# Designing a minibinder against a periplasmic heavy metal sensor

The surface this binder covers is built mostly from helices, with adjoining loops, and mixes nonpolar, polar and charged side chains. It belongs to a periplasmic heavy metal sensor from Campylobacterota, shown here as what may be a single domain.

Target sequence: MKIMRYIIILLLITTLYGDGDKHYREYHINKELSHLNLSKEQNIQIKTILKEFRHNSKEFKNLKEDVEEKRKRLFTQENFDTDELNELNTILDEKAHAIENVFLKEIHMILTPQQRKRFIHYFDDWEVE

Starting minibinder, 63 residues: MSFSLFRKQIVLFIIVSVLKSNGLDDDKFYDKLHDVLMENPDPEEAIQKAIEMAENYLEEKQQ

Modelled complex:
Amino acid sequence: MKIMRYIIILLLITTLYGDGDKHYREYHINKELSHLNLSKEQNIQIKTILKEFRHNSKEFKNLKEDVEEKRKRLFTQENFDTDELNELNTILDEKAHAIENVFLKEIHMILTPQQRKRFIHYFDDWEVE
Amino acid sequence: MSFSLFRKQIVLFIIVSVLKSNGLDDDKFYDKLHDVLMENPDPEEAIQKAIEMAENYLEEKQQ
């Protein structure tokens, strides 16, 4: 459970602060994936959450492309406006974190306490390998 | 594990859980999802594609 708790803490830290990658160890996925034993109602709810997440991710991709074009234009300007660059980067970071936080919160609300423990235990088994 | 890899693993686990709960236990499809997630260095795009693939697969099998 120790490394699994770090994984969850890193996920929360990353979604809030954007710096979880360097505090997190990689582990091999076991070929046999555990699953949450979702009820019929939970299955329907999670499918809706996944569709919402995909929709939001598609909108984010469009925003990211627009921001990338704006950043390219900023670099070609005679005066490189770093304040505008910082604003563009902030818009992307905040949107990405918001989408991820909403997804994780909605999944957490759907799962029972035992399913939440199974979710993090999957990462325990991954650590043990 | 990098944050992008961790996010990809979470999404894969959730998708697989949904598929298995629908009686779809298809290892070849799971491998394809894994490859789609891991081959794209852009994590937002990779996750978007994986979810889209899973949604299409579910609709196909339940039609």

All structures and binding outcomes here are computational estimates, and none has been measured. Each round makes one substitution in the reference, meaning the best design so far.

1. Problem: Binder Asn22 lies in helix 1, and its contacts are uncertain because the starting design cannot be placed reliably on the target. Which label fits the predicted effect of p.Asn22Asp: beneficial, detrimental or neutral? Solution: Beneficial, by a large margin. Asp22 hydrogen-bonds to target Asn43 and forms a salt bridge with target Lys47. Adding a negative charge with almost no change in shape probably helps anchor the helix. The substitution is carried forward.

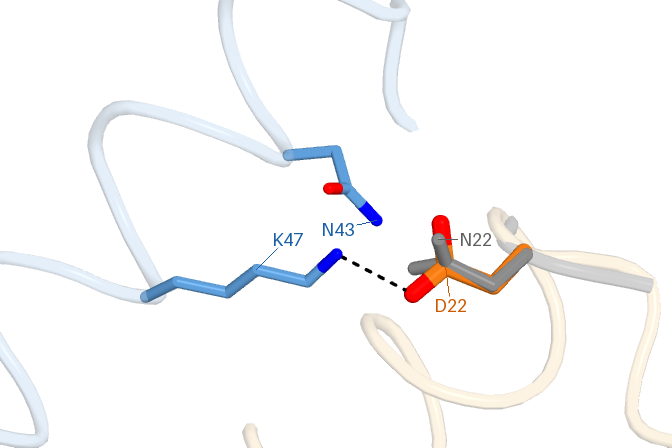
The p.Asn22Asp site is shown with the old binder laid onto the new pose, the old side chain gray, the new one orange, and target Asn43 and Lys47 blue. These views use one predicted model apiece and draw its polar contacts as dashes; the text follows the consensus of the predictions, so the two can differ.

2. Problem: Binder Met1, in the opening loop, grazes target Phe123. Is p.Met1Phe predicted to raise binding? Solution: No, it is predicted to lower it. Phe1 only brushes target Glu127, and binder Ser21 stops packing against target Leu38. The rigid ring seems to find no pocket to compensate for that loss. Met1 stays.

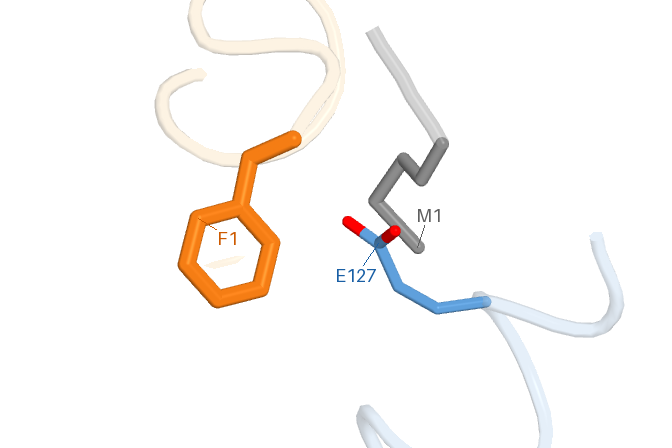
The p.Met1Phe site is shown with target Glu127, the old binder overlaid on the new pose.

3. Problem: Binder Leu58, in helix 3, makes marginal contact with target Lys47. Does the p.Leu58Tyr variant gain or lose predicted affinity compared with the reference? Solution: It loses predicted affinity. Tyr58 rests more fully against target Lys47, so the contacts do not explain the decline. Leu58 stays.

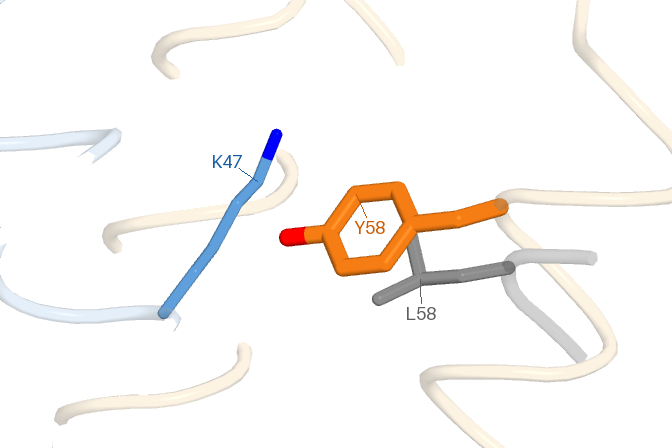
The p.Leu58Tyr site is shown beside target Lys47.

4. Problem: Binder Phe3, in the opening loop, lies against target His97 and Glu100. Does p.Phe3Lys compromise modelled binding? Solution: No, it roughly matches the reference. Lys3 forms a salt bridge with target Glu100, while binder Phe6 and Ile10 gain contact with target Trp126. These interactions may simply offset the lost aromatic packing. Phe3 is retained.

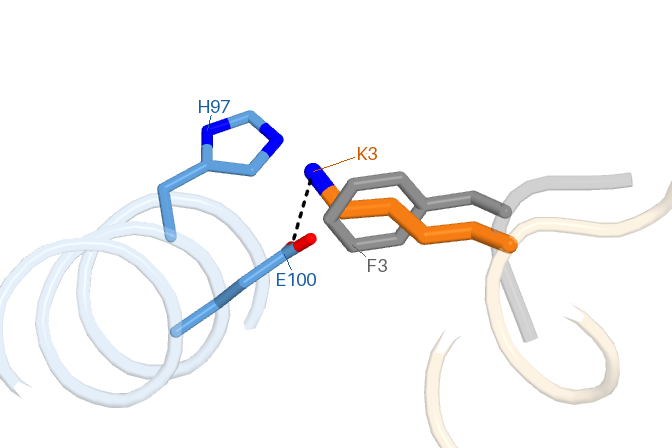
The p.Phe3Lys site is shown with target His97 and Glu100.

5. Problem: Binder Ile14, in helix 1, sits against target Leu50, Ile107 and Phe119. Is p.Ile14Leu predicted to be beneficial, detrimental or neutral? Solution: Beneficial. Leu14 keeps target Leu50 and Ile107 and exchanges Phe119 for Ile46 and Phe103. Binder Glu44 gains contact with target Lys61, although binder Ile10, Ile15 and Ser21 lose packing against target Leu104, Leu50 and Leu38, respectively. Moving the side chain's branch one carbon outward probably suits this hydrophobic pocket. Leu14 joins Asp22 in the reference.

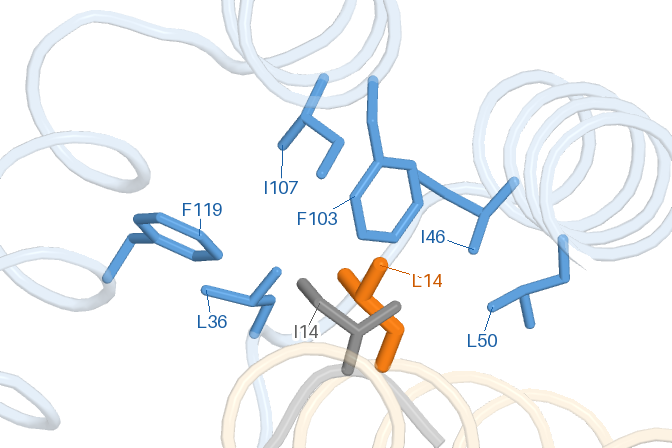
The p.Ile14Leu site is shown among target Leu36, Ile46, Leu50, Phe103, Ile107 and Phe119.

6. Problem: Binder Gln9, in helix 1, skims target Tyr122 and Phe123. Does p.Gln9Gly raise computed binding? Solution: It doesn't; computed binding falls. Gly9 has only faint contact with those residues and target Trp126, while binder Leu14 picks up target Phe119. Glycine's flexibility may destabilize the helix, a cost that can arise even at the edge of an interface. Gln9 stays.

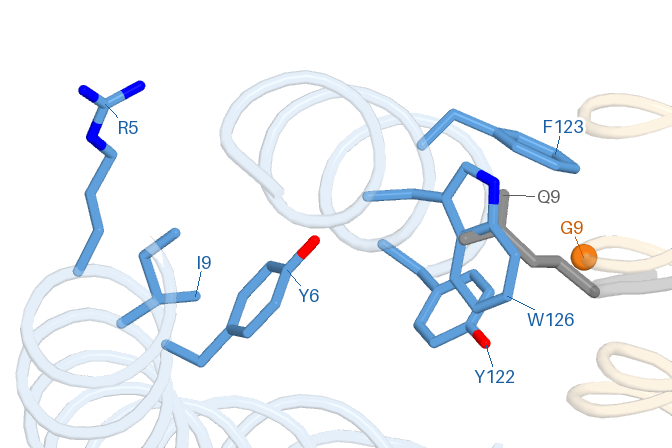
The p.Gln9Gly site is shown with target residues including Tyr122, Phe123 and Trp126.

7. Problem: Binder Glu55, in helix 3, forms a salt bridge with target Arg54. Is the p.Glu55Gln variant expected to gain or lose affinity? Solution: Neither; predicted affinity is about the same. Gln55 hydrogen-bonds to the same arginine, suggesting that a neutral polar partner suffices here. The reference keeps Glu55.

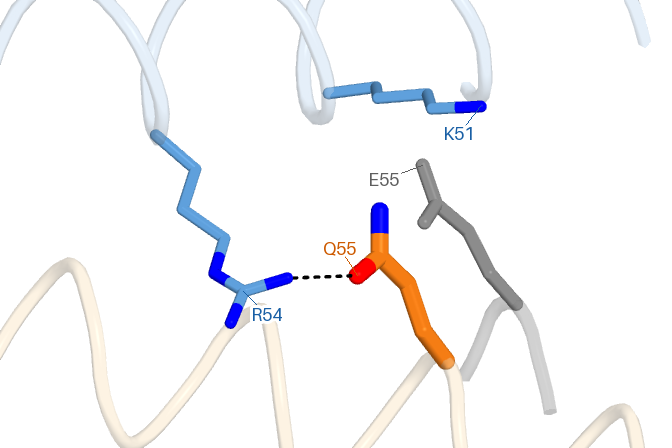
The p.Glu55Gln site is shown with target Lys51 and Arg54.

8. Problem: Binder Glu44, in helix 3, rests on target Ser57, Phe60 and Lys61 and forms a salt bridge with target Lys64. Does p.Glu44Val compromise predicted binding? Solution: Yes, severely. Val44 keeps only target Ser57 and Phe60, and the binder shifts. Binder Asp42 loses its salt bridges to both lysines, and binder Arg7 leaves target Phe53. New contacts, from binder Leu14 to target Phe119 and binder Gln48 to the backbone of target Ser57, do not compensate. A short nonpolar side chain probably disrupts the local charge network. Glu44 stays.

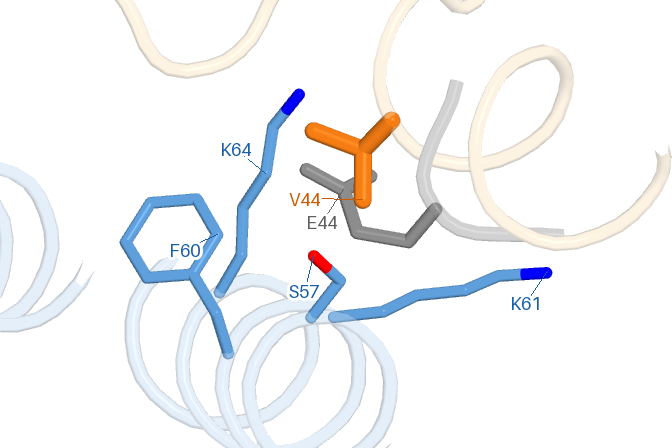
The p.Glu44Val site is shown with target Ser57, Phe60, Lys61 and Lys64.

9. Problem: Binder Ser17, in helix 1, contacts target His35 and Leu38 and hydrogen-bonds to the backbone of target Leu36. Is the predicted effect of p.Ser17Ile beneficial, detrimental or neutral? Solution: Strongly detrimental. Ile17 meets target Leu33, Leu36 and Leu38, but the hydrogen bond disappears and the binder moves. Despite its leucines, this target loop appears to prefer a small polar neighbor. Ser17 stays.

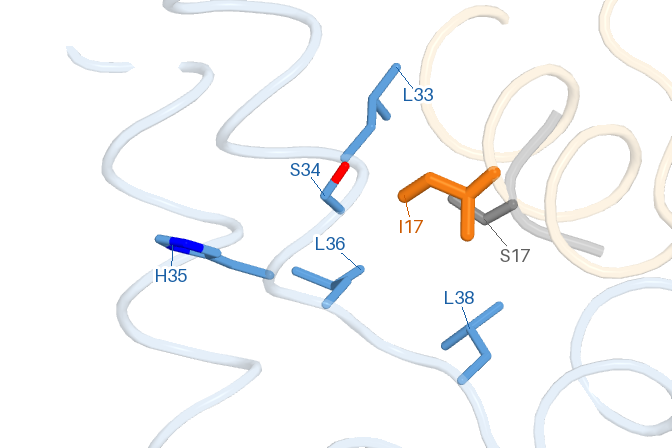
The p.Ser17Ile site is shown with target Leu33, Ser34, His35, Leu36 and Leu38.

10. Problem: Binder Arg7, in helix 1, leans on target Phe53. Does p.Arg7Met raise predicted binding? Solution: It does. Met7 reaches target Phe53, Glu100, Phe103 and Leu104, and the pose shifts. Binder Ser2 gains a hydrogen bond to target Lys64, and binder Phe3 settles against target Phe53 and Ser57, while binder Glu44 loses packing with target Ser57 and Lys61. A flexible, uncharged chain probably suits this largely hydrophobic patch, where a charge is costly to bury. Met7 enters the reference.

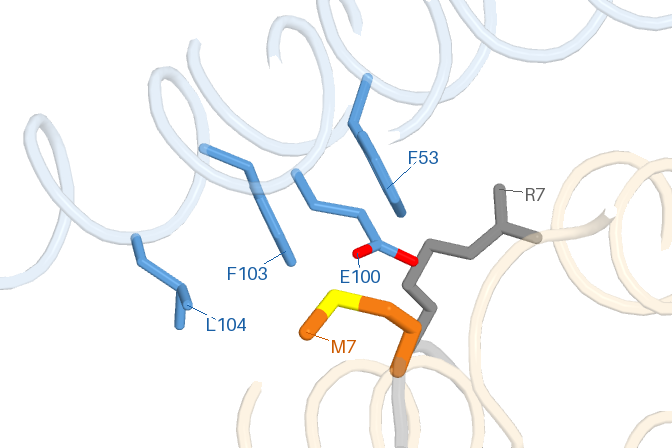
The p.Arg7Met site is shown with target Phe53, Glu100, Phe103 and Leu104.

11. Problem: Binder Phe6, in helix 1, has no consistent contact with the target. Does the p.Phe6Lys variant gain or lose modelled affinity? Solution: Neither; modelled affinity is essentially conserved. Lys6 lies along target Asp125 and Trp126, while binder Val11 loses target Phe103. The position seems peripheral enough to accept a charge. Phe6 is retained.

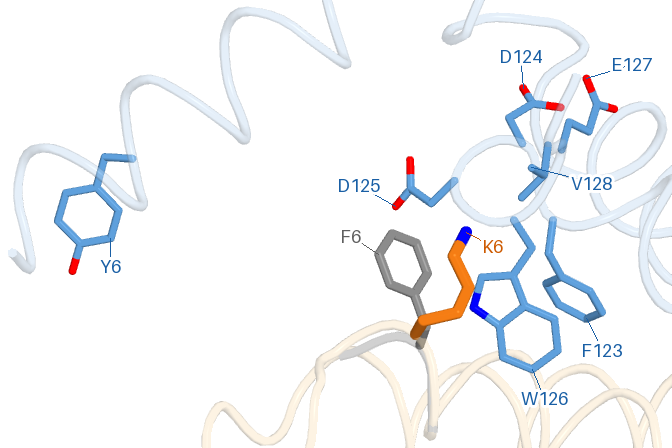
The p.Phe6Lys site is shown with target residues including Phe123, Asp124, Asp125 and Trp126.

12. Problem: Binder Phe3 now reaches from its loop to target Phe53, Ser57, Phe60, Ala96, Ile99 and Glu100. Does p.Phe3Leu compromise computed binding? Solution: No, it is about level with the reference. Leu3 keeps all those partners except Phe53. Binder Ser4 gains a hydrogen bond to target Glu100, and binder Glu44 regains target Lys61. However, binder Glu45 loses its salt bridge to that lysine, and binder Gln48 its hydrogen bond to the backbone of target Ser57. Leucine apparently covers enough of the same surface. Phe3 stays.

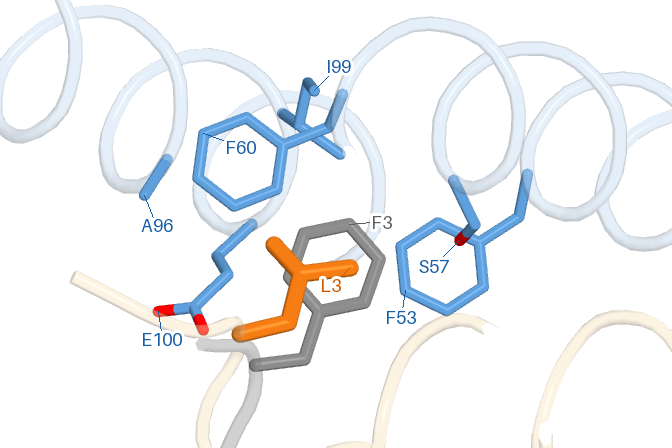
The p.Phe3Leu site is shown among target Phe53, Ser57, Phe60, Ala96, Ile99 and Glu100.

13. Problem: Binder Asp22, in helix 1, hydrogen-bonds to target Asn43 and pairs with the charge of target Lys47. Is the reversion p.Asp22Asn predicted to be beneficial, detrimental or neutral? Solution: Detrimental. Asn22 preserves the hydrogen bond but loses the salt bridge. Binder Ser21 also loses its hydrogen bond to the backbone of target Leu38, and binder Asp42 its salt bridge with target Lys64. Together with round 1, this suggests that the charge itself matters. Asp22 stays.

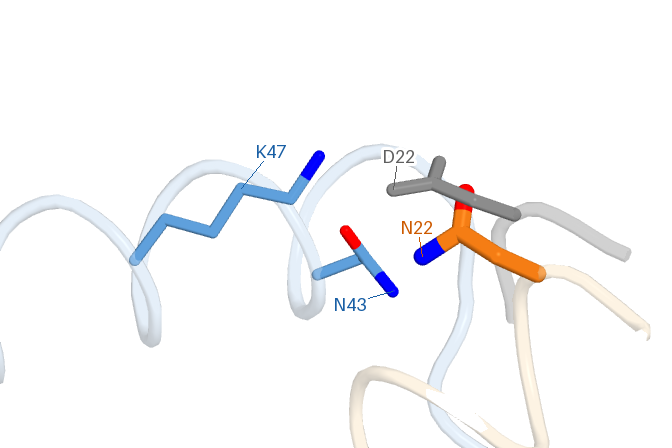
The p.Asp22Asn site is shown with target Asn43 and Lys47.

14. Problem: Binder His34, in helix 2, only just reaches target Tyr27. Is p.His34Ile expected to raise binding? Solution: No, predicted binding drops. Ile34 sits against target Glu26, and a nonpolar side chain may be a poor partner for that acid. His34 stays.

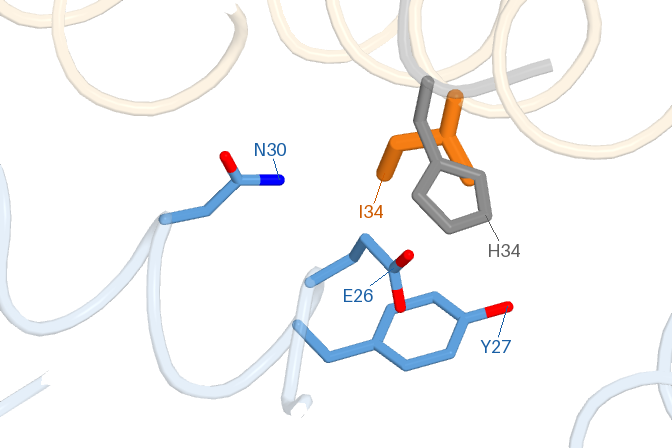
The p.His34Ile site is shown with target Glu26, Tyr27 and Asn30.

15. Problem: Binder Met1, in the opening loop, now contacts target Asp93. Does the p.Met1Ser variant gain or lose predicted affinity? Solution: Neither; the prediction hardly changes. Ser1 touches target Leu92 and Asp93 and hydrogen-bonds to the latter. Binder Phe13 and Val16 gain target Leu33, and binder Lys20 moves from target His35 to Ser34, but binder Ser2 and Asp42 lose their bonds to target Lys64. The gains and losses plausibly cancel. Met1 is retained.

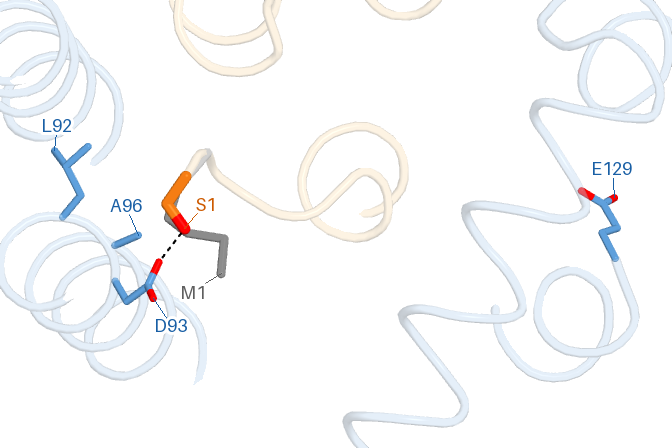
The p.Met1Ser site is shown with target Leu92, Asp93, Ala96 and Glu129.

16. Problem: Binder Ile51, in helix 3, nestles against target Leu50 and Arg54. Does p.Ile51Tyr compromise modelled binding? Solution: Yes, greatly. Tyr51 keeps both partners and hydrogen-bonds to the backbone of target Leu50, a residue that binder Ile15 now touches too. Binder Gln48 trades packing against target Arg54 for a hydrogen bond to its backbone, while binder Asp42 and Glu45 lose their salt bridges with target Lys61. Accommodating the larger ring may disturb those charge pairs. Ile51 stays.

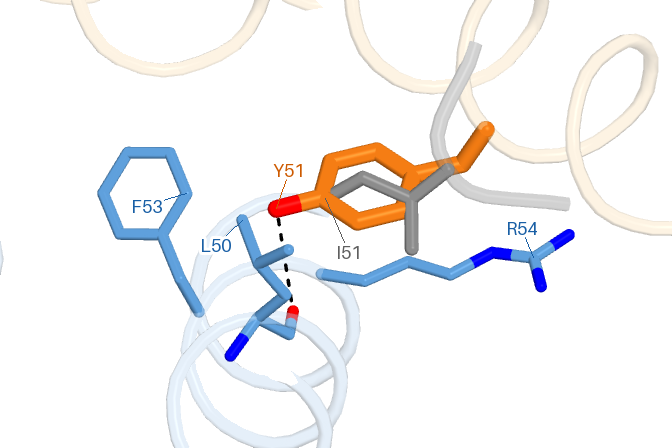
The p.Ile51Tyr site is shown with target Leu50, Phe53 and Arg54.

The best design is the reference from round 10, which carries p.Arg7Met, p.Ile14Leu and p.Asn22Asp. It is predicted to bind far better than the starting design, with a confidently modelled interface.

Final sequence: MSFSLFMKQIVLFLIVSVLKSDGLDDDKFYDKLHDVLMENPDPEEAIQKAIEMAENYLEEKQQ

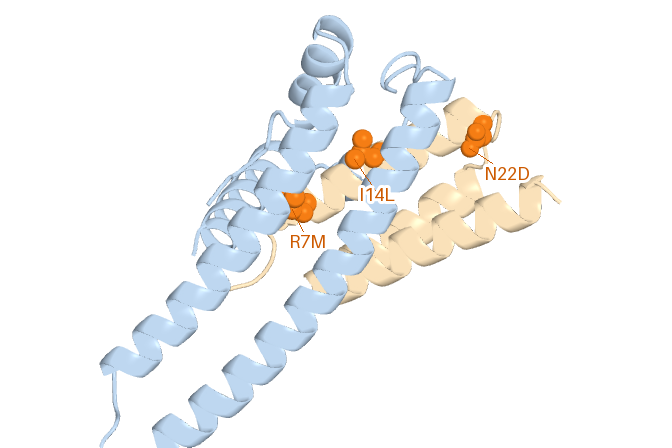
The whole final complex is shown with the target pale blue, the binder pale orange, and the side chains that differ from the start as orange spheres.

Against this target, the predictions favor a hydrophobic face on binder helix 1. Binder Met7, Ile10, Val11, Phe13 and Leu14 cover a patch that includes target Leu50, Phe53, Phe103 and Phe119. Methionine is preferred to arginine at position 7, and leucine to isoleucine at 14, so shape appears to count alongside hydrophobicity.

Around that patch, they favor acids facing the target's lysines: binder Asp22 opposite target Lys47, and binder Asp42, Glu44 and Glu45 opposite target Lys61 and Lys64. They also favor a small polar residue at binder position 17 and a compact aliphatic one at 51. There is more latitude at binder positions 3, 6 and 55, and serine is tolerated at 1.

The predictions argue against removing the charge at binder position 22 or 44, adding nonpolar bulk at 17, or placing glycine at 9 or isoleucine at 34. They also disfavor the aromatic rings tried at 1, 51 and 58, even where those rings add contacts.